# Fitting a minibinder to a fungal prefoldin subunit

The surface covered by the binder on prefoldin subunit 1, a fungal protein, consists of a β-hairpin and the helices beside it. The 63-residue binder meets it with a three-stranded sheet and a helix. All structures and binding changes here come from computer prediction, and none has been tested at the bench.

Target sequence: MSMNNEALQKVFQEISQKKAFAEQQLVIVRQQKVARTREGRMLQLTASEVSSLPSDTKVYEGVGKMFVCTPIPDVQNRLKAESEALTKEMANLEKKEDYLEKTYTNSKNSLEQVLKGAS

Starting binder: GSSERFFILVRIEYPEGLSEEEILELLRDRIREEFGEEAADNMTFKVIKFGNNIELFAREKKS

The two are predicted to dock like this:
């Protein structure tokens, strides 16, 4: 029994909408991953600069209009916390990308099956 | 081997309409205001850019 034209059109539209949404979201997620990767590299460079400082170095951080003398361990702890948060965000983006890639591929394959069945 | 006694780390959003050179001169002016003329004149700068933010490093020239 073949599906009627009305039911077939609705299925095609729903699958096409899923595919288009996944495509759109993949662009956004991939852009976010690039940004987070770059930020992670910059955090590593900053941490490297701080780690190379002699232990008696006075480190000042800019806070608004002021410079605040900050112990090297406190700077390193802040950078570590930022790096850990970034790693968590990156892992979440990878999971989202994986889901969207599967949604895209499944939607594409379903559209091909619908078109093949209609011919 | 260099010894650095003084290090400044600033993270800011990229200022609208300013060049990197202009941003660095503003930072040098702030260092001059807070730490004096000799400190300001004795600094070298490194800039690391990411997205809309920059991280500025100022350290003594002897390293």
């Amino acid at each position: 029994m073949s599906m009627n034209n009305e039911a077939l059109q609705k299925v095609f539209q729903e699958i096409s909408q899923k595919k288009a949404f996944a495509e759109q979201q993949l662009v956004i997620v991939r852009q976010q991953k690039v940004a987070r990767t770059r930020e992670g590299r910059m955090l590593q460079l900053t941490a490297s600069e701080v780690s190379s400082l002699p232990s008696d170095t006075k480190v000042y951080e800019g806070v608004g209009k002021m410079f605040v003398c900050t112990p090297i361990p406190d700077v390193q702890n802040r950078l570590k916390a930022e790096s850990e948060a970034l790693t968590k965000e990156m892992a979440n983006l990878e999971k989202k990308e994986d889901y969207l890639e599967k949604t895209y591929t499944n939607s594409k394959n379903s559209l091909e099956q619908v078109l093949k069945g209609a011919s | 081997g260099s010894s650095e006694r003084f290090f400044i780390l600033v993270r800011i959003e990229y200022p609208e309409g300013l060049s990197e050179e202009e941003i660095l001169e503003l930072l040098r002016d702030r260092i001059r205001e807070e730490f004096g003329e000799e400190a300001a004149d004795n600094m070298t700068f490194k800039v690391i850019k990411f997205g809309n933010n920059i991280e500025l490093f100022a350290r003594e020239k002897k390293s």

The binder's first strand pairs with the target's hairpin through backbone hydrogen bonds to Lys58, Tyr60 and Gly62. Its helix gathers around target Phe67, while its second and third strands lie across the target helix running from Arg38 to Ser52. Each mutant is built from the running best, initially the starting binder, and compared with it.

## The paired strand and its flanks

What happens when Phe7Trp, Phe35Leu and Phe57Glu are made together? Binder Phe7 rests on target Leu53 and Val59, Phe35 on target Tyr60 and Phe67, and Phe57 on target Thr46 and Glu49.

Result: The combination is predicted to be deleterious, and the binder can no longer be placed reliably. A glutamate facing target Glu49 could be repelled, but none of the substitutions can be blamed individually.

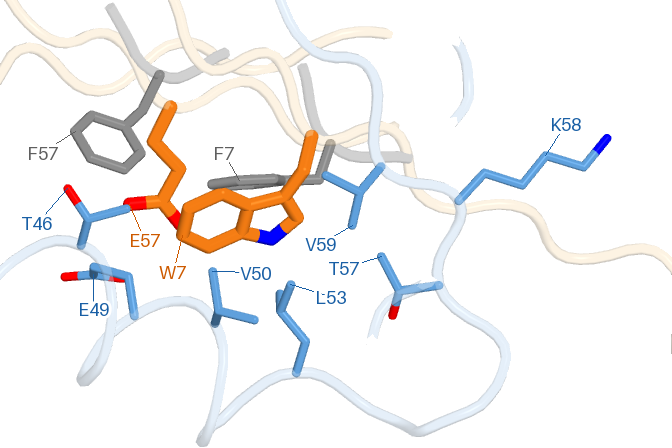
Phe7Trp and Phe57Glu near target Thr46, Glu49, Leu53 and Val59, with old side chains gray, new ones orange and target residues blue. Throughout, dashed lines are the polar contacts of just the one model drawn; a bond that most other predictions lack is treated as absent in the text.

How does Ile48Phe fare, on the second strand where the binder's isoleucine touches target Met42 and Leu45?

Result: It is predicted to be neutral. The ring keeps Leu45 but not Met42, and binder Phe7 picks up target Glu49. Extra bulk brings no evident benefit here.

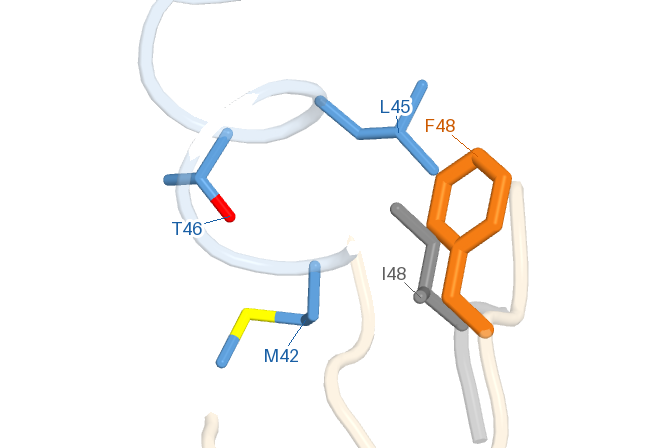
Ile48Phe with target Met42, Leu45 and Thr46.

Leu27, in the binder's helix, leans on target Phe67. What does Leu27Ile do?

Result: The mutant ranks about level. Ile27 has no consistent partner on the target, and binder Phe7 again reaches Glu49. Other helix residues probably cover Phe67 well enough.

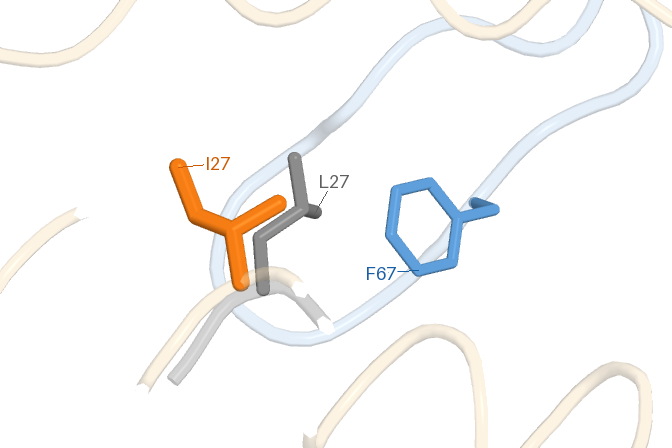
Leu27Ile beside target Phe67.

Besides its side-chain contacts, binder Phe7 makes backbone hydrogen bonds with target Lys58 and Tyr60. What follows from Phe7Pro?

Result: A weaker binder is expected, with no dependable placement on the target. Proline lacks an amide hydrogen and fits poorly within a strand, so it likely disrupts the pairing.

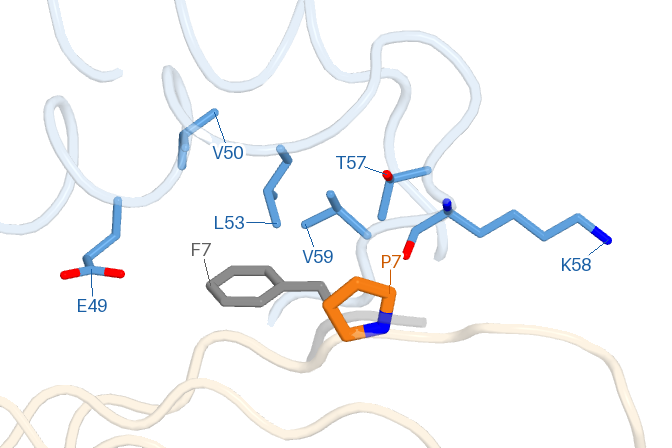
Phe7Pro with target Leu53, Lys58 and Val59.

What about Glu4Pro, Leu9Ala and Phe35Leu combined? The binder's Glu4 has a backbone hydrogen bond to target Thr57, Leu9 touches Thr46 and pairs with Tyr60 and Gly62, and Phe35 covers Tyr60 and Phe67.

Result: This mutant scores below the running best, and its docking is uncertain. Shrinking two hydrophobic side chains may leave gaps, though the proline could also contribute.

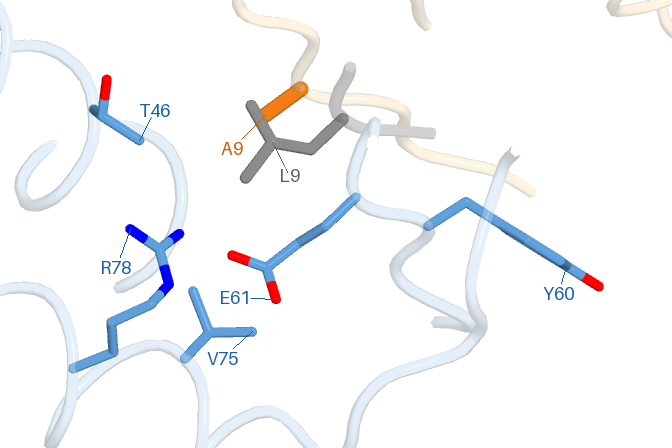
Leu9Ala near target Thr46, Tyr60 and Glu61.

## The helical face and the N-terminal loop

Binder Arg59, on the third strand, forms a salt bridge with target Glu49. How does the charge reversal Arg59Glu compare?

Result: The modelled interaction is essentially unchanged. Glu59 loses the bridge and only grazes target Leu53. The bridge seems dispensable, perhaps because binder Lys46 also pairs with Glu49.

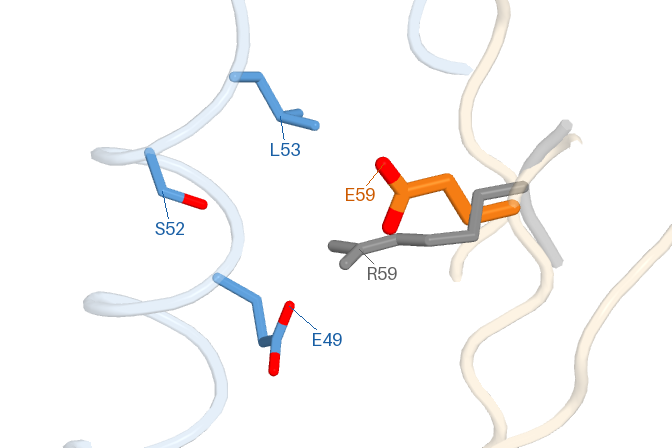
Arg59Glu with target Glu49, Ser52 and Leu53.

On the same strand, binder Glu55 hydrogen-bonds to target Thr46. What is the effect of Glu55Gln?

Result: The substitution is predicted to be beneficial and enters the running best. Gln55 lies against target Met42 in place of bonding to Thr46. A neutral amide is plausibly easier than a carboxylate to shield from water beside methionine.

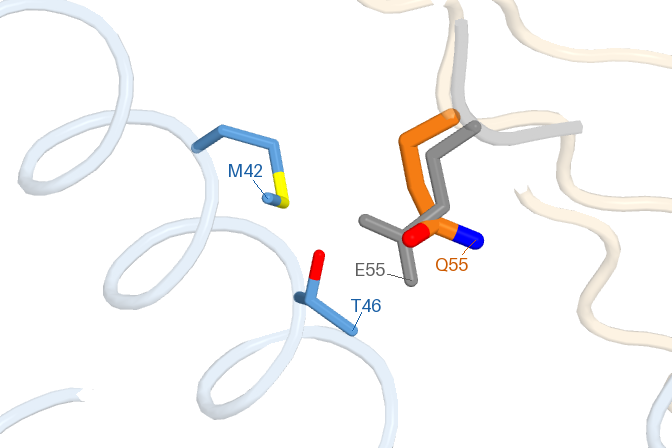
Glu55Gln with target Met42 and Thr46.

In the running best, binder loop residue Glu4 touches target Lys58 and forms a salt bridge with it. Where does Glu4Ala rank?

Result: It ranks higher and is carried forward. Ala4 makes no lasting contact with the target, so the contacts do not explain the gain.

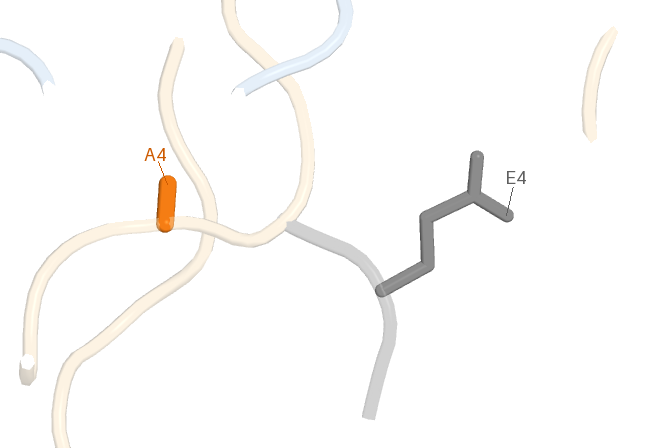
Glu4Ala, with the old binder overlaid on the new pose and no target residue near enough to draw.

Binder Ile48 now touches only target Leu45. What does Ile48Val change?

Result: The predicted effect is neutral. Valine retains Leu45, and binder Leu9 regains target Thr46. A smaller hydrophobic group apparently suffices for this contact.

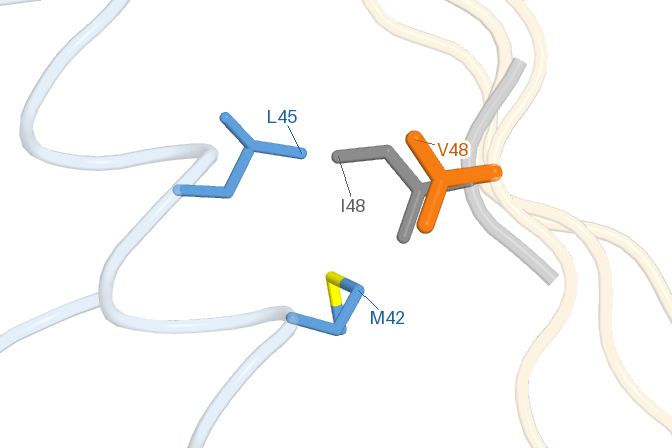
Ile48Val with target Met42 and Leu45.

Binder Arg11, on the first strand, lies along target Met42 and forms a salt bridge with Glu82. How does Arg11Lys perform?

Result: It scores alongside the running best. Lys11 merely brushes target Glu39 and Met42, suggesting that the bridge to Glu82 adds little.

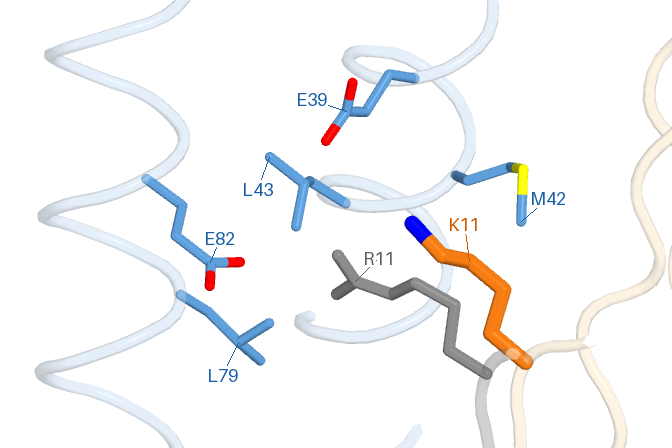
Arg11Lys near target Glu39, Met42 and Glu82.

On the second strand, binder Phe50 spans target Arg38, Glu39 and Met42. What does Phe50Leu do?

Result: The modelled interaction gets weaker. Leucine keeps only Met42. The broad ring probably covers the aliphatic stems of Arg38 and Glu39 in a way that leucine cannot.

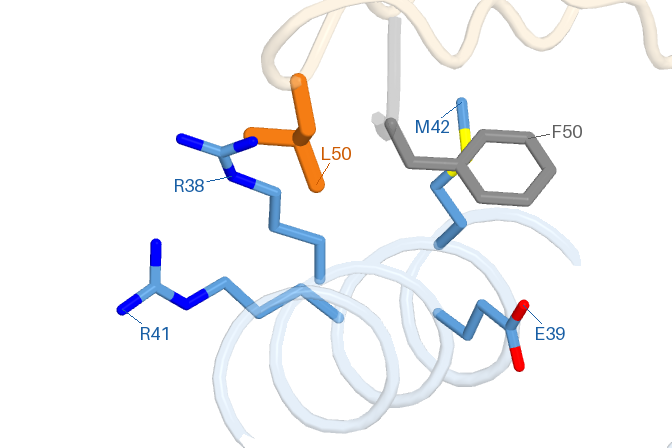
Phe50Leu with target Arg38, Glu39 and Met42.

## Along the hairpin edge

What is expected of Phe7Leu, where the binder's ring sits against target Leu53 and Val59?

Result: The substitution is predicted to be neutral. Leu7 keeps Leu53 and the backbone bonds, while binder Leu9 trades target Glu61 for Val59. Taken with the proline mutant, this suggests that intact pairing matters more than an aromatic ring.

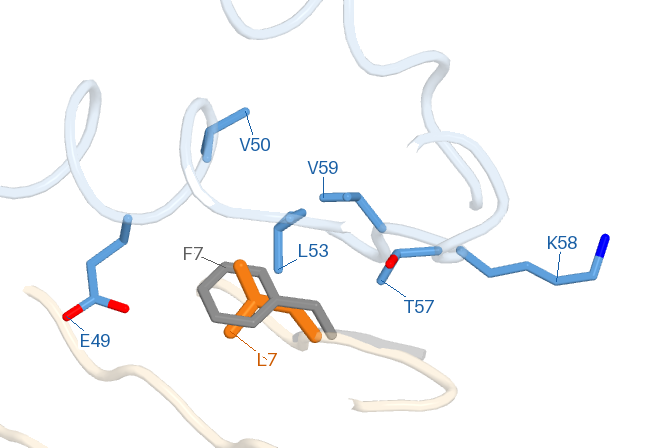
Phe7Leu with target Leu53, Lys58 and Val59.

Next door, binder Phe6 contacts target Lys58 and Tyr60. How does Phe6Leu compare?

Result: This mutant is expected to be a stronger binder and becomes the running best. Leu6 retains only Tyr60. It may fit that ring more comfortably, but the contacts alone give no clear reason.

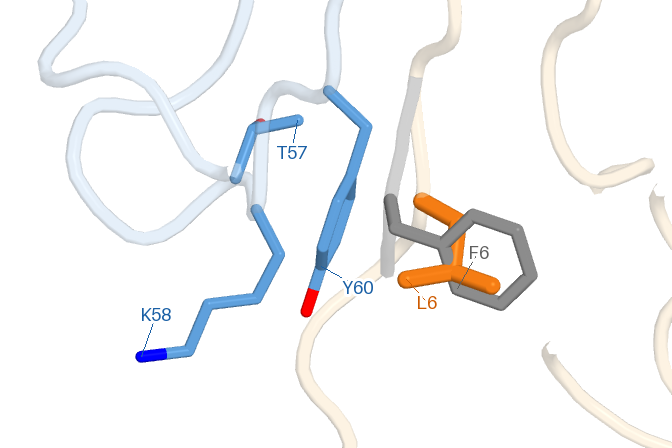
Phe6Leu with target Lys58 and Tyr60.

Binder Leu9 touches target Glu61 and pairs through its backbone with Tyr60 and Gly62. What happens with Leu9Lys?

Result: The mutant scores far below the running best. Lys9 keeps the pairing, touches Thr46 and even forms a salt bridge with Glu61. However, binder Arg11 switches from target Glu82 to Glu39, and Phe50 loses Glu39. Partly burying a charge between the target's strand and helices likely costs more than the bridge repays.

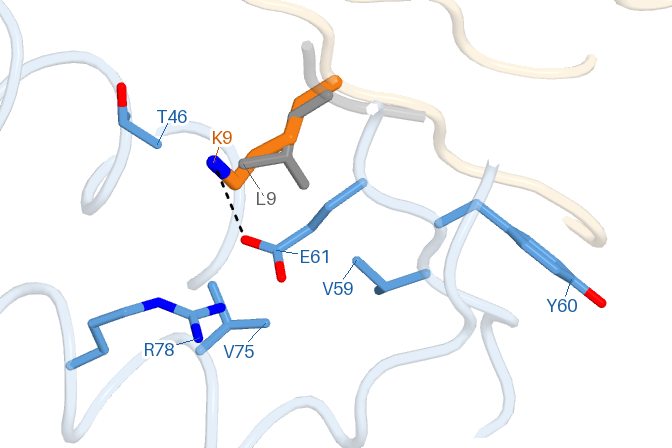
Leu9Lys among target Thr46, Val59 and Glu61.

Binder Ala4 has at most a glancing contact with target Lys58. What does Ala4Thr do?

Result: The ranking hardly moves. Thr4 touches target Thr57 and makes a backbone hydrogen bond with it. Binder Lys62 gains a salt bridge to target Asp56, while Arg59 loses a hydrogen bond to Ser52. These peripheral contacts may offset one another or simply count for little.

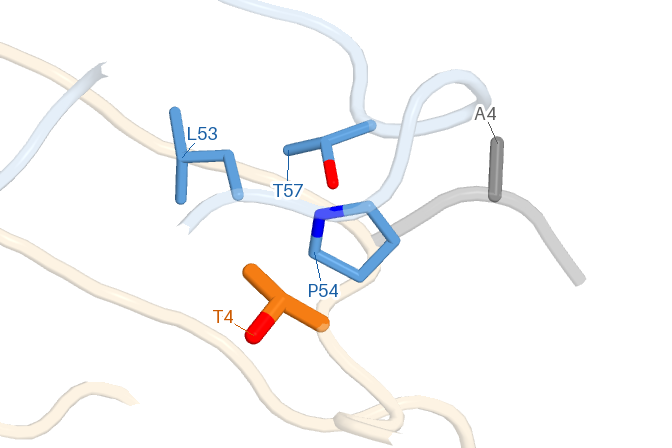
Ala4Thr near target Leu53, Pro54 and Thr57, with the old binder overlaid on the new pose.

## Across the hairpin and helix

How do Arg5Lys, Val10Asp and Ile48Phe fare together? Binder Arg5 pairs with the backbone of target Lys58, Val10 lightly touches Gly62 and Phe67, and Ile48 again meets Met42 and Leu45.

Result: The mutant ranks higher, and all three substitutions are kept. Lys5 preserves the pairing, Asp10 settles against Gly62, and Phe48 spreads over Arg38, Arg41, Met42 and Leu45. Binder Phe7 and Leu9 add target Glu49 and Thr46 respectively, and Arg30 moves its hydrogen bond from the backbone of Lys65 to Gly64. Wider helix coverage could help, but Ile48Phe alone was neutral in the starting binder, so the credit cannot be assigned.

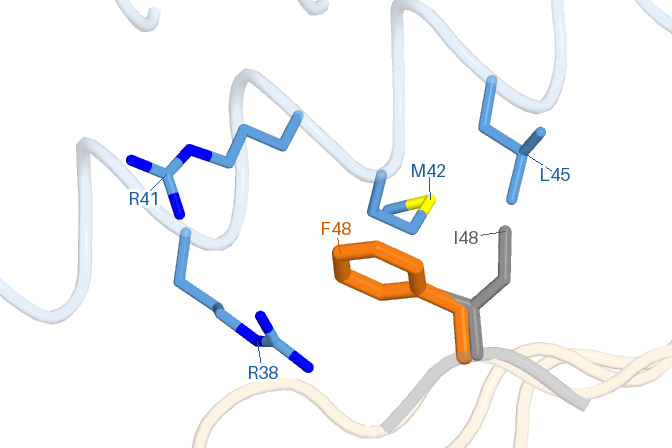
Ile48Phe with target Arg38, Arg41, Met42 and Leu45.

What follows from Leu6Tyr, Arg30Leu and Arg59Lys? Binder Leu6 touches target Tyr60, Arg30 bonds to the Gly64 backbone and lies on Phe67, and Arg59 engages Glu49 and Ser52.

Result: A much weaker binder is expected. The pose shifts, with Tyr6 taking over Phe7's backbone bonds to Lys58 and Tyr60, touching Leu53 and hydrogen-bonding to Glu49. Leu30 rests on Lys65 and Phe67 without the hydrogen bond, and Lys59 disengages. The strand appears to slip by one residue, though which substitution drives this is unresolved.

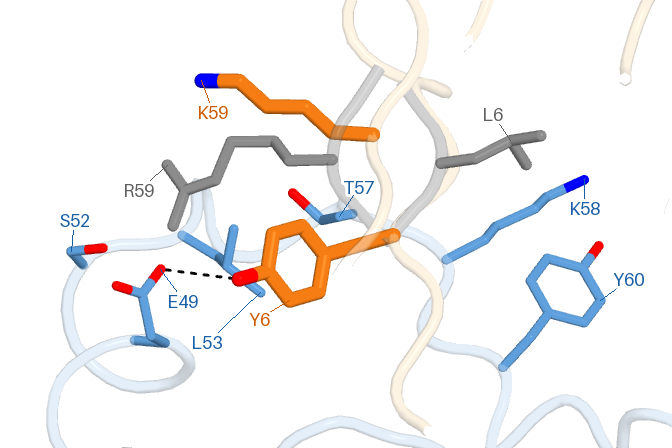
Leu6Tyr and Arg59Lys near target Glu49, Leu53, Lys58 and Tyr60.

What about Phe7Asn, Arg30Lys and Arg59Tyr? Binder Phe7 pairs with target Lys58 and Tyr60 and touches Glu49, Leu53 and Val59, while Arg30 still holds Gly64 and Phe67, and Arg59 holds Glu49 and Ser52.

Result: The combination is predicted to be strongly deleterious. Asn7 touches Leu53 and Thr57 but leaves Val59, and both it and Lys5 lose their backbone bonds to Lys58. Lys30 keeps arginine's partners and adds Lys65 and Met66, while Tyr59 hydrogen-bonds to Glu49. A polar residue in a hydrophobic site may fray the pairing, but Asn7 is not tested alone.

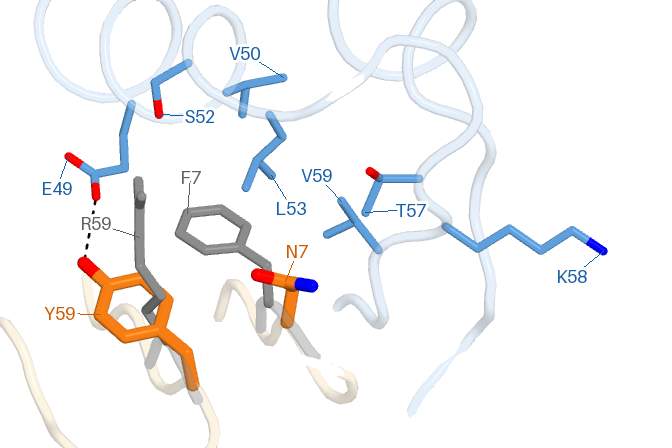
Phe7Asn and Arg59Tyr near target Glu49, Ser52, Leu53 and Val59.

Binder Phe48 covers target Arg38, Arg41, Met42 and Leu45. How does Phe48His compare?

Result: It ranks lower. His48 keeps only Leu45, binder Lys49 loses a backbone hydrogen bond to target Arg38, and Phe57 loses Leu45. Since isoleucine and valine serve in earlier designs, histidine's polarity is a likelier cause than its size.

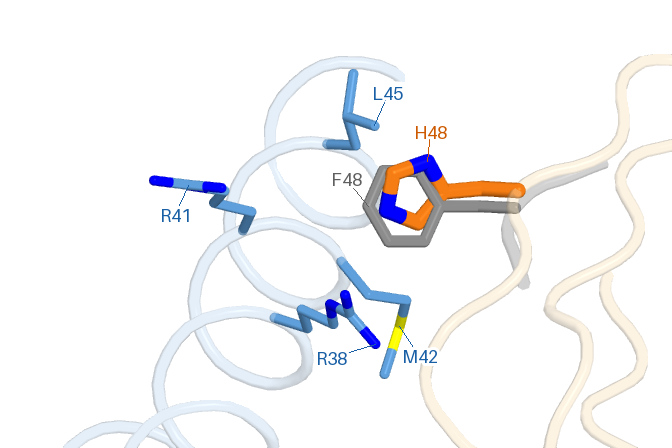
Phe48His with target Arg38, Arg41, Met42 and Leu45.

## What this target wants

The best design overall carries Glu4Ala, Arg5Lys, Phe6Leu, Val10Asp, Ile48Phe and Glu55Gln. It ranks far above the starting binder, and its interface is predicted with confidence.

Final binder: GSSAKLFILDRIEYPEGLSEEEILELLRDRIREEFGEEAADNMTFKVFKFGNNIQLFAREKKS

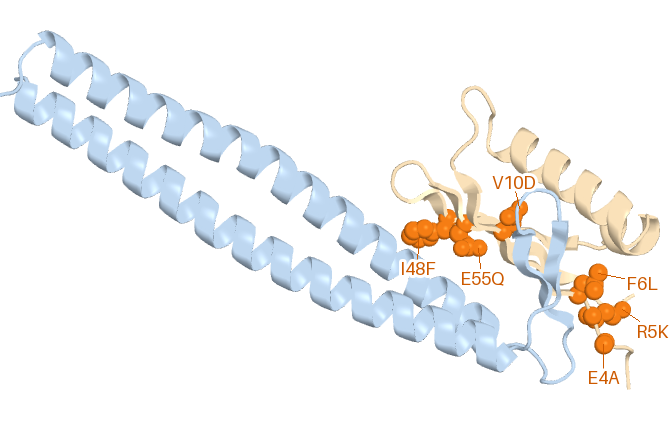
The final complex, with the target pale blue, the binder pale orange and side chains that differ from the start as orange spheres.

The predictions favor a binder strand that pairs in register with target Lys58, Tyr60 and Gly62 and carries hydrophobic side chains: leucine over phenylalanine at binder position 6, either of them at 7, and leucine at 9. The binder's Ile8, Leu27, Arg30, Ile31, Glu34 and Phe35 surround target Phe67, although their individual roles are mostly untested.

Against the target helix around Met42 and Leu45, the predictions favor phenylalanine at binder position 50, a hydrophobic residue at 48 and neutral glutamine over glutamate at 55, with Phe57 alongside. The salt bridges from binder positions 4, 11 and 59 each appear expendable, and alanine or threonine is preferred to glutamate at 4.

The computed outcomes argue against proline at 7, lysine at 9, histidine at 48 and leucine at 50, and, less directly, against combinations that shift or fray the strand pairing.